# Minibinder variants against a DUF1059 domain-containing protein

The target is a DUF1059 domain-containing protein from Candidatus Marinimicrobia.

Target sequence: MSIEETLNVKGEWLVANCGDLPSEMGCKLVLMSPVDQREDLVTASVQHAIDVHGHENTPELRTQLDGMLKPMTI

Starting binder: NNALPALKPSDNPEEALKTLTSVLKAMVRIAKRKGRVVNIFVEGDVIILRIVKPSDAPKASGKELIVKMKAKSPKKAKRIAKKLKKELKKLLQ

All structures and outcomes here are computed predictions, and none has been tested experimentally.

## The binder's helix and the loops around the interface

The first variant puts E64Y into the binder loop leading to strand 3, and it ranks about level with the starting design. E64 hydrogen-bonds to target Q37, whereas tyrosine rests against that residue. Binder K63 gains a hydrogen bond to the backbone of target K10, while binder K34 loses its bond to target Q37. These exchanges may cancel out, and the starting design remains the incumbent, the best so far.

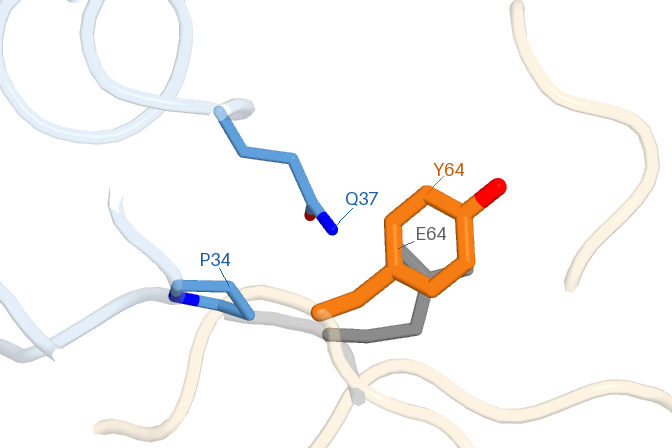
E64Y beside target P34 and Q37, with the old side chain in gray, the new one in orange and target residues in blue. Only one of the repeated predictions is pictured each time, with dashes for its possible hydrogen bonds; some don't hold up in repeat predictions, and the text doesn't count them.

With S22R in the binder's helix, the modelled interface deteriorates sharply. Serine lies against target D51 and hydrogen-bonds to it. Arginine bonds to the backbone of that residue instead and reaches target V52. Despite some gains elsewhere, binder T19 leaves target H48, and binder K63 leaves target V9 and P34. A positive charge near aspartate looks attractive, but arginine may be too large for the site.

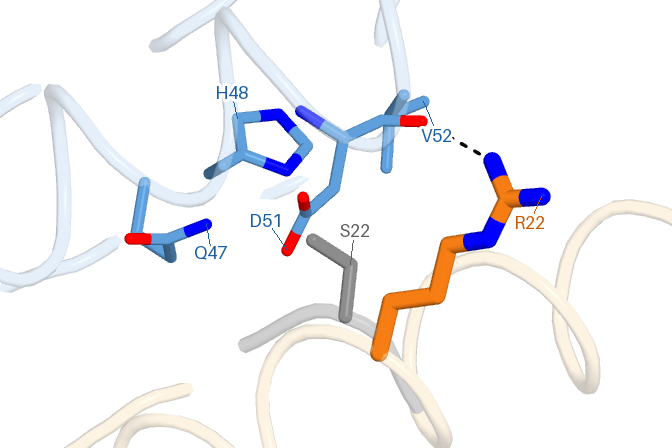
S22R with target Q47, H48, D51 and V52.

The helix replacements S22K and R33M together rank far worse. In the incumbent, S22 hydrogen-bonds to target D51 and R33 forms a salt bridge with target D40. The variant cannot be placed reliably on the target, so its contacts are unknown. Methionine cannot form a salt bridge and lysine is much longer than serine, so either or both could be responsible.

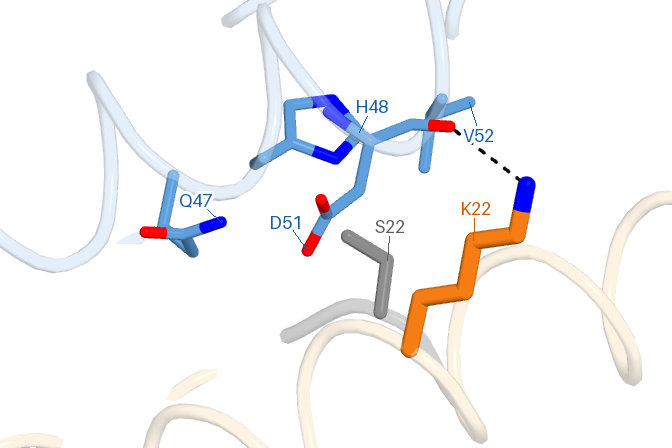
S22K near target Q47, H48, D51 and V52.

N1H, at the binder's N-terminus, leaves the ranking essentially unchanged. Neither asparagine nor histidine holds a steady contact with the target, which probably explains the indifference.

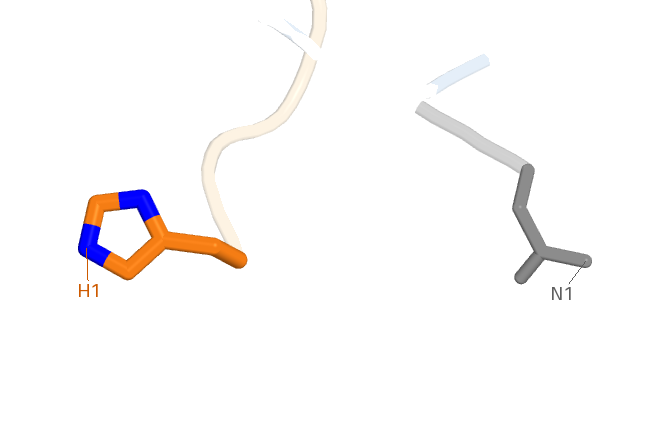
N1H, with the old binder laid onto the new pose and no target residue near enough to draw.

Back in the helix, S22V is predicted to weaken binding. Valine touches target D51 and V52 but has no hydroxyl to maintain serine's hydrogen bond. Binder R29 also loses its bond to target Q47, and binder K63 its contact with target P34. Since even this compact substitute falls short, the site seems to favor a hydrogen-bonding group as well as small size.

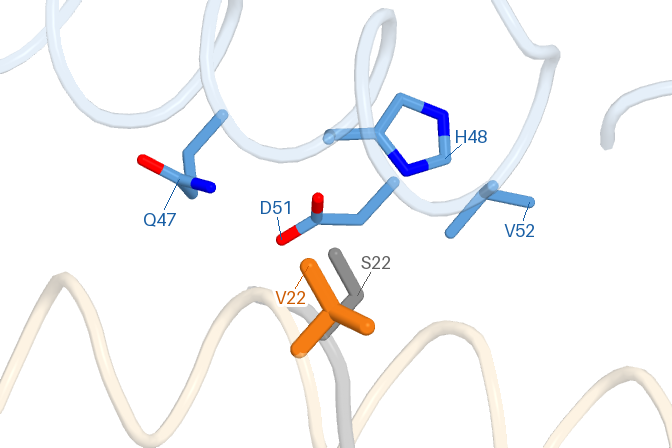
S22V among target Q47, H48, D51 and V52.

A3I, in the N-terminal loop, makes no appreciable difference to the modelled interface. Alanine only grazes target M72, and so does isoleucine, so the added hydrophobic surface appears to go unused. Elsewhere, binder K63 picks up contact with target W13.

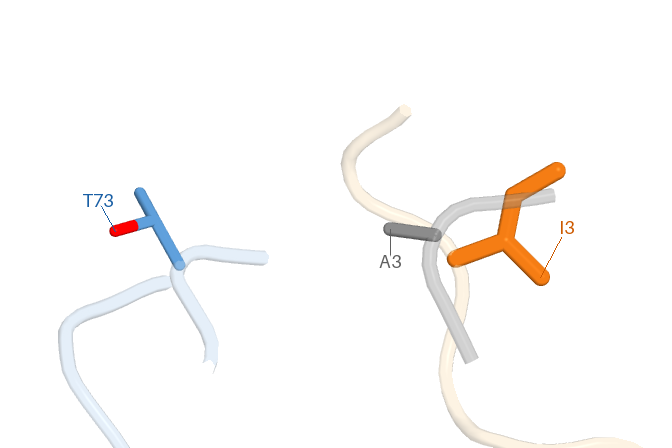
A3I next to target T73.

Combining R29N in the helix with K63F in the loop before strand 3 gives a variant that ranks worse. R29 hydrogen-bonds to target Q47, while K63 lies against target V9 and P34 and bonds through its backbone to target Q37. Neither new residue keeps a steady contact, and binder T19 parts from target H48. The cost cannot be assigned to either replacement alone, and the starting design is still the incumbent.

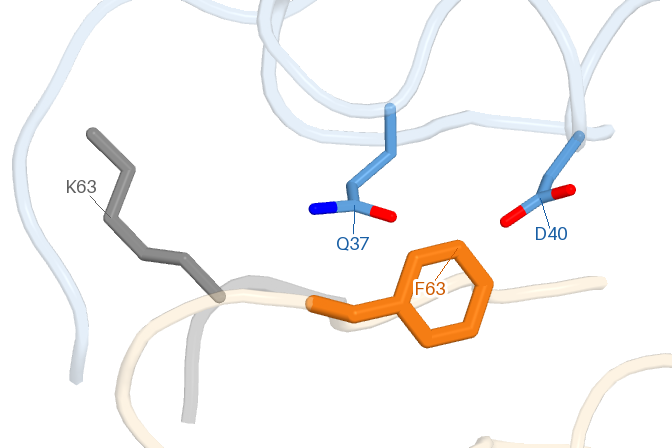
K63F with target Q37 and D40, the old binder laid onto the new pose.

## The strands and their neighbors

The modelled interface improves with K68L, in binder strand 3. Lysine and leucine make the same backbone-to-backbone hydrogen bond with target V30, so the direct contact does not explain the gain. In the binder's N-terminal loop, however, L4 gains contact with target I3 and a backbone hydrogen bond to target E4, and P5 settles against target V30. Binder V23 loses target H48, and binder K63 loses target V9. An uncharged, hydrophobic side chain here may help seat the N-terminal loop. This variant becomes the incumbent, and K68L is carried forward.

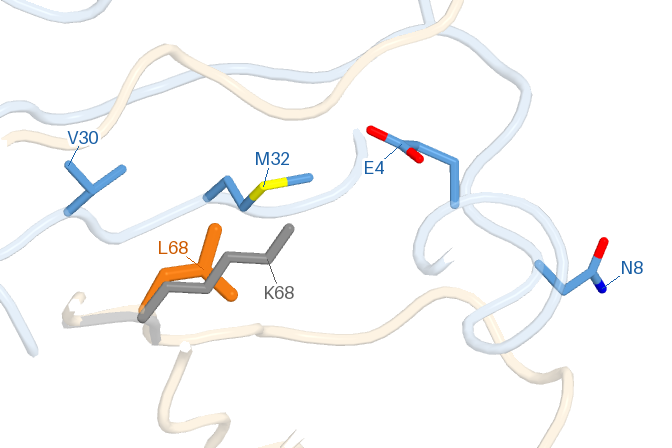
K68L with target E4, N8, V30 and M32.

S61N, in the loop before strand 3, ranks on a par with the new incumbent. Serine sits against target N8, which asparagine only brushes, and binder T19 loses contact with target H48. These changes seem to cost little, but the replacement is not kept.

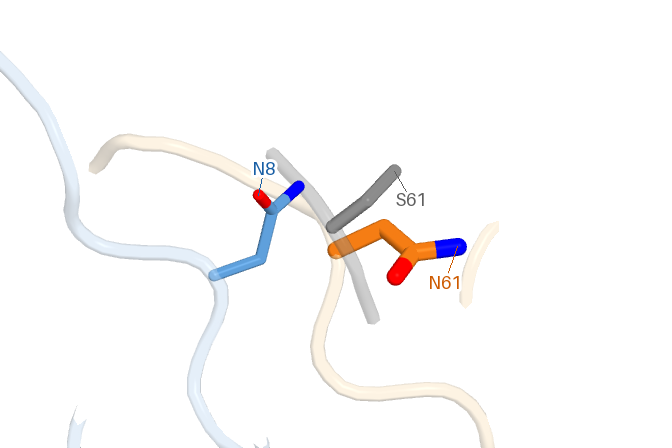
S61N beside target N8.

K63E in that loop, paired with I66K in strand 3, is predicted to weaken binding. In the incumbent, K63 touches target W13 and P34 and hydrogen-bonds to the backbone of target K10. Glutamate loses all this, retaining only the backbone bond to target Q37. At binder position 66, lysine preserves the backbone pairing with target M32 but trades isoleucine's packing against target W13 and M32 for contact with target L7. The binder's N-terminal loop loses contacts too. A charge probably suits that hydrophobic patch poorly, though the replacements are not tested separately.

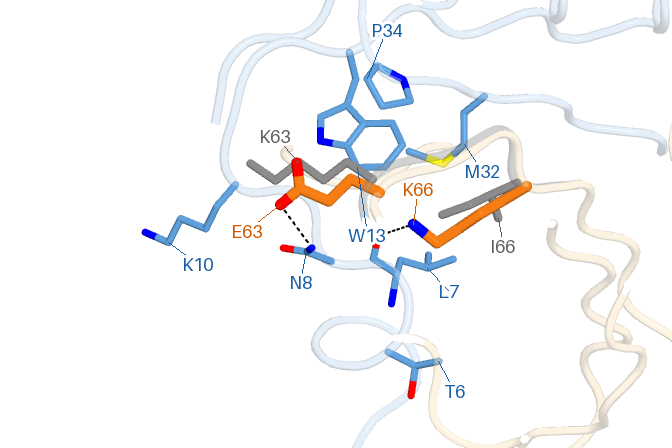
I66K and K63E with target T6, L7, N8, K10, W13, M32 and P34.

The ranking holds steady when K8Y in the N-terminal loop accompanies F41L in strand 1. Tyrosine lies against target K28, as lysine does. The smaller leucine gives up phenylalanine's contact with target L7 and only skims target T6. Binder E43 gains a hydrogen bond to target T6, while binder I48 loses target I3. Neither replacement is retained.

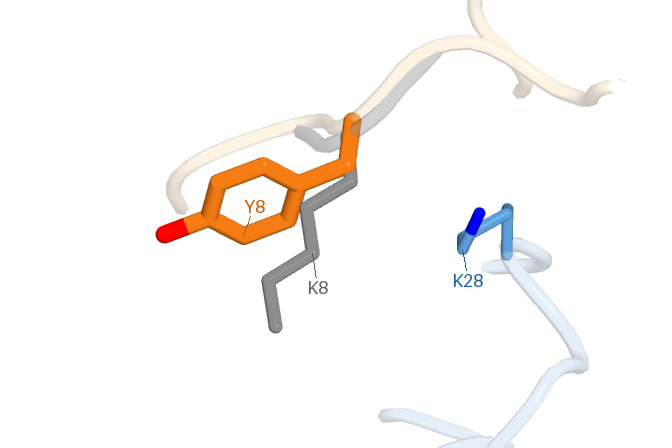
K8Y alongside target K28.

Next come T19S in the helix and R50E in strand 2, and the variant ranks better. T19 rests on target L29 and H48, whereas serine scarcely reaches target H48 and V52. R50 touches target L7 and hydrogen-bonds to its backbone, whereas glutamate has no lasting target contact. Binder K63 also loses its hydrogen bonds to target K10 and Q37.

The gains lie along the binder's helix: S22 bonds to the backbone of target Q47, A26 meets target A44, and I30 meets target T43. The helix may be settling more snugly, although neither replacement can be credited alone. Both join K68L in the new incumbent.

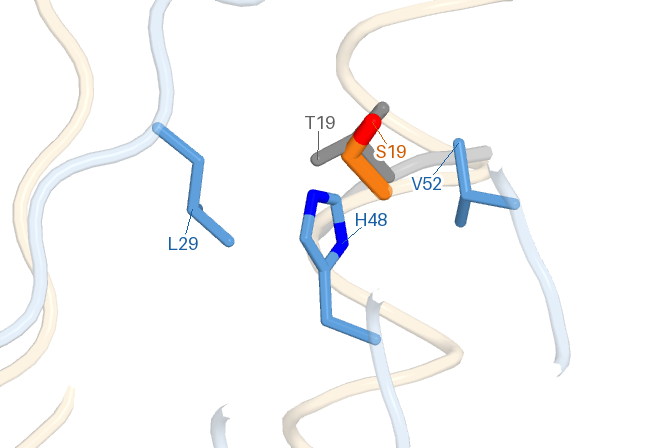
T19S with target L29, H48 and V52.

## The hydrophobic contacts and their polar rim

I30H in the helix, together with L65T just before strand 3, is predicted to weaken binding greatly. I30 lies against target D40 and T43, while histidine makes only glancing contact with target D40. Threonine exchanges leucine's hydrophobic contact with target L41 for a hydrogen bond to target S33. Binder S22 loses its bond to target Q47 and its packing against target D51, and binder A26 loses target A44. Making these positions polar together appears to loosen the helix's fit.

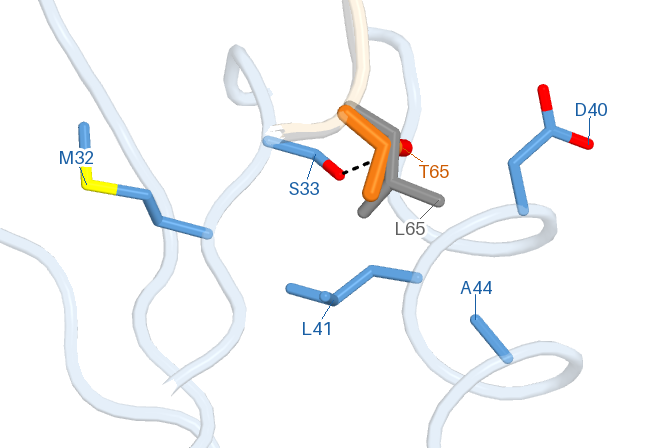
L65T among target M32, S33, D40, L41 and A44.

F41M in strand 1 ranks much the same as the incumbent and is not adopted. Methionine touches target T6, where phenylalanine touches target L7. Binder D11 gains a salt bridge with target K28 and binder K63 engages target L7, while binder L4 and S22 each give up some contact. Along with the earlier F41L variant, this suggests that the aromatic ring is dispensable.

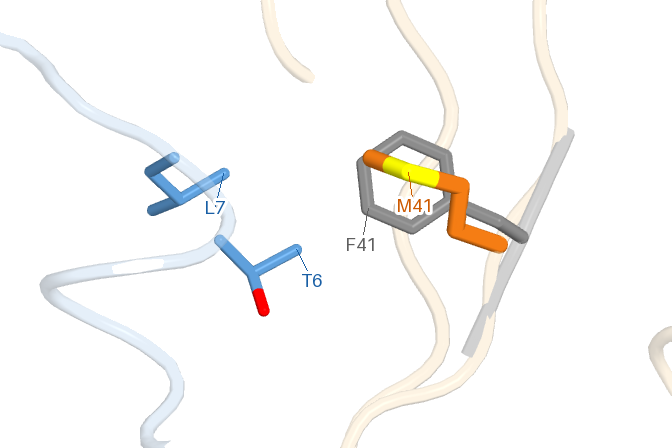
F41M beside target T6 and L7.

With V23L in the helix, the modelled interface deteriorates. Valine touches target L31, and the longer leucine also reaches target L29, A44 and H48. Yet binder S22 and R29 lose their hydrogen bonds to target Q47, and binder A26 loses target A44. The added bulk may prop the helix away from the target, outweighing the wider local packing and a new salt bridge between binder D11 and target K28.

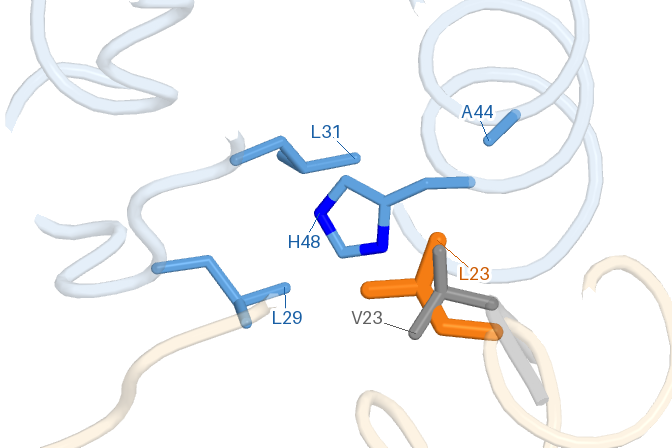
V23L with target L29, L31, A44 and H48.

L65N, made alone in the loop before strand 3, ranks worse. Asparagine gives up leucine's contact with target L41, lying instead against target D40 and hydrogen-bonding to its backbone. Binder S22 loses its bond to target Q47. A new polar contact apparently does not repay the lost hydrophobic one.

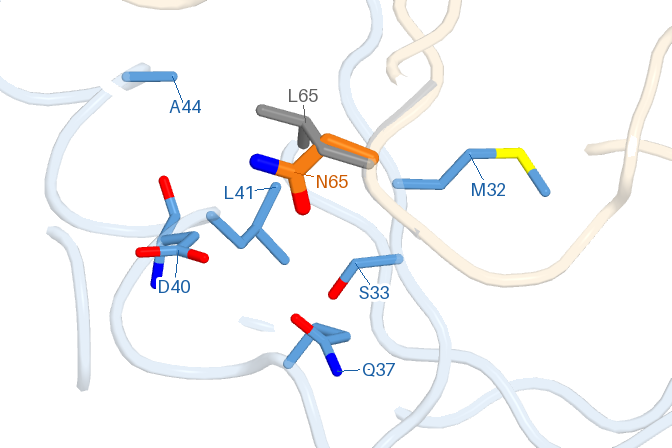
L65N near target M32, S33, Q37, D40, L41 and A44.

At the same position, L65Y ranks far worse. Tyrosine keeps the contact with target L41 and extends to target L31, S33 and D40. Binder D11 gains the salt bridge with target K28, but binder I30 loses target T43. The large, polar-tipped ring may crowd the site. Taken with the threonine and asparagine variants, this points to a preference for a nonpolar side chain of leucine's size.

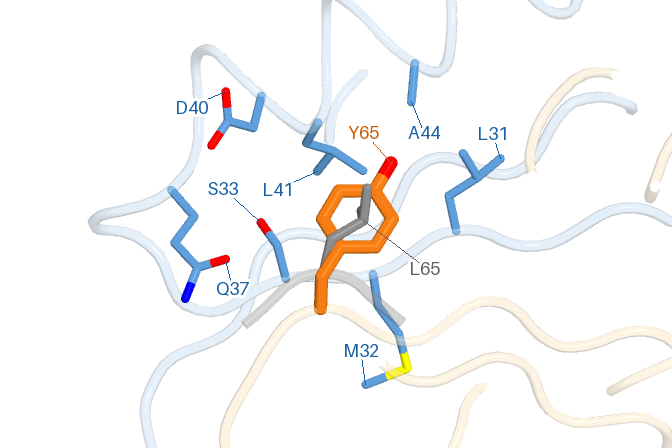
L65Y among target L31, M32, S33, Q37, D40, L41 and A44.

K25R in the helix, combined with E64Y in the loop before strand 3, is predicted to weaken binding. Binder position 25 has no steady target contact with either side chain. E64 only brushes target W13, M32, S33, P34 and Q37, whereas tyrosine lies against and hydrogen-bonds to target Q37 and D40. Meanwhile, binder S22, A26 and I30 lose their contacts with target Q47, A44 and T43, respectively. E64Y alone is neutral in the starting design, but the background differs here, so the loss cannot be pinned on K25R.

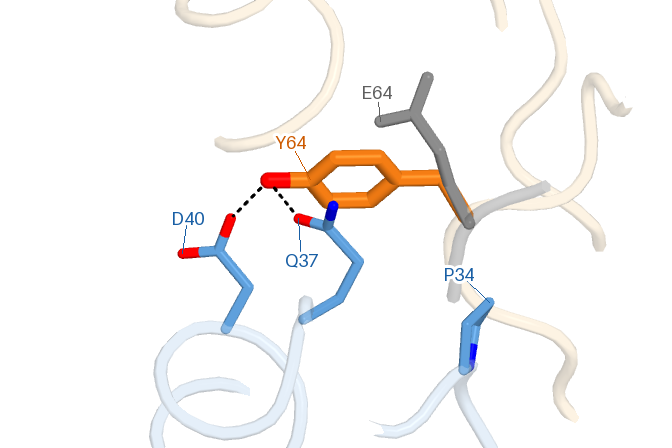
E64Y with target P34, Q37 and D40.

## The interface as a whole

The best design overall carries T19S, R50E and K68L. It ranks far better than the starting design, and its interface is predicted with confidence.

Final binder: NNALPALKPSDNPEEALKSLTSVLKAMVRIAKRKGRVVNIFVEGDVIILEIVKPSDAPKASGKELIVLMKAKSPKKAKRIAKKLKKELKKLLQ

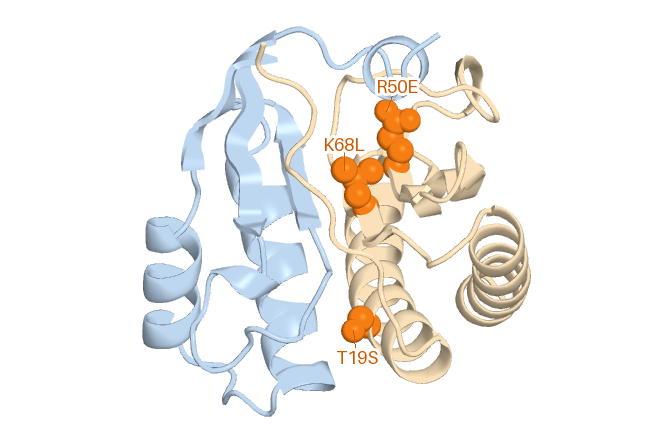
The final complex, with the target in pale blue, the binder in pale orange and the side chains that differ from the start as orange spheres.

The predictions favor a binder whose strand 3 pairs with the target backbone, through I66 to target M32 and L68 to target V30. Hydrophobic side chains accompany this pairing: binder I66 covers target W13 and M32, V67 covers target L29 and L31, and L65 meets target L41. Leucine is favored over lysine at binder position 68, possibly because it helps binder L4 and P5 settle onto the target.

Along the binder's helix, the predictions favor a close fit. That means a small hydrogen-bonding S22 at target D51, compact V23 and A26, and nonpolar I30, with R29 bonding to target Q47 and the positive R33 and K34 pairing with target D40. Binder S19 and E50 are favored as a pair, though neither makes much direct contact. Binder positions 1, 3, 8, 41 and 61 tolerate the replacements tried.

The predictions disfavor long or nonpolar side chains at binder position 22, extra bulk at 23, and polar or large aromatic residues at 65. They also disfavor the paired replacements that strip contacts from binder R29 and K63, or from K63 and I66. Extra contacts at a single position appear to be worth little if they unseat the helix.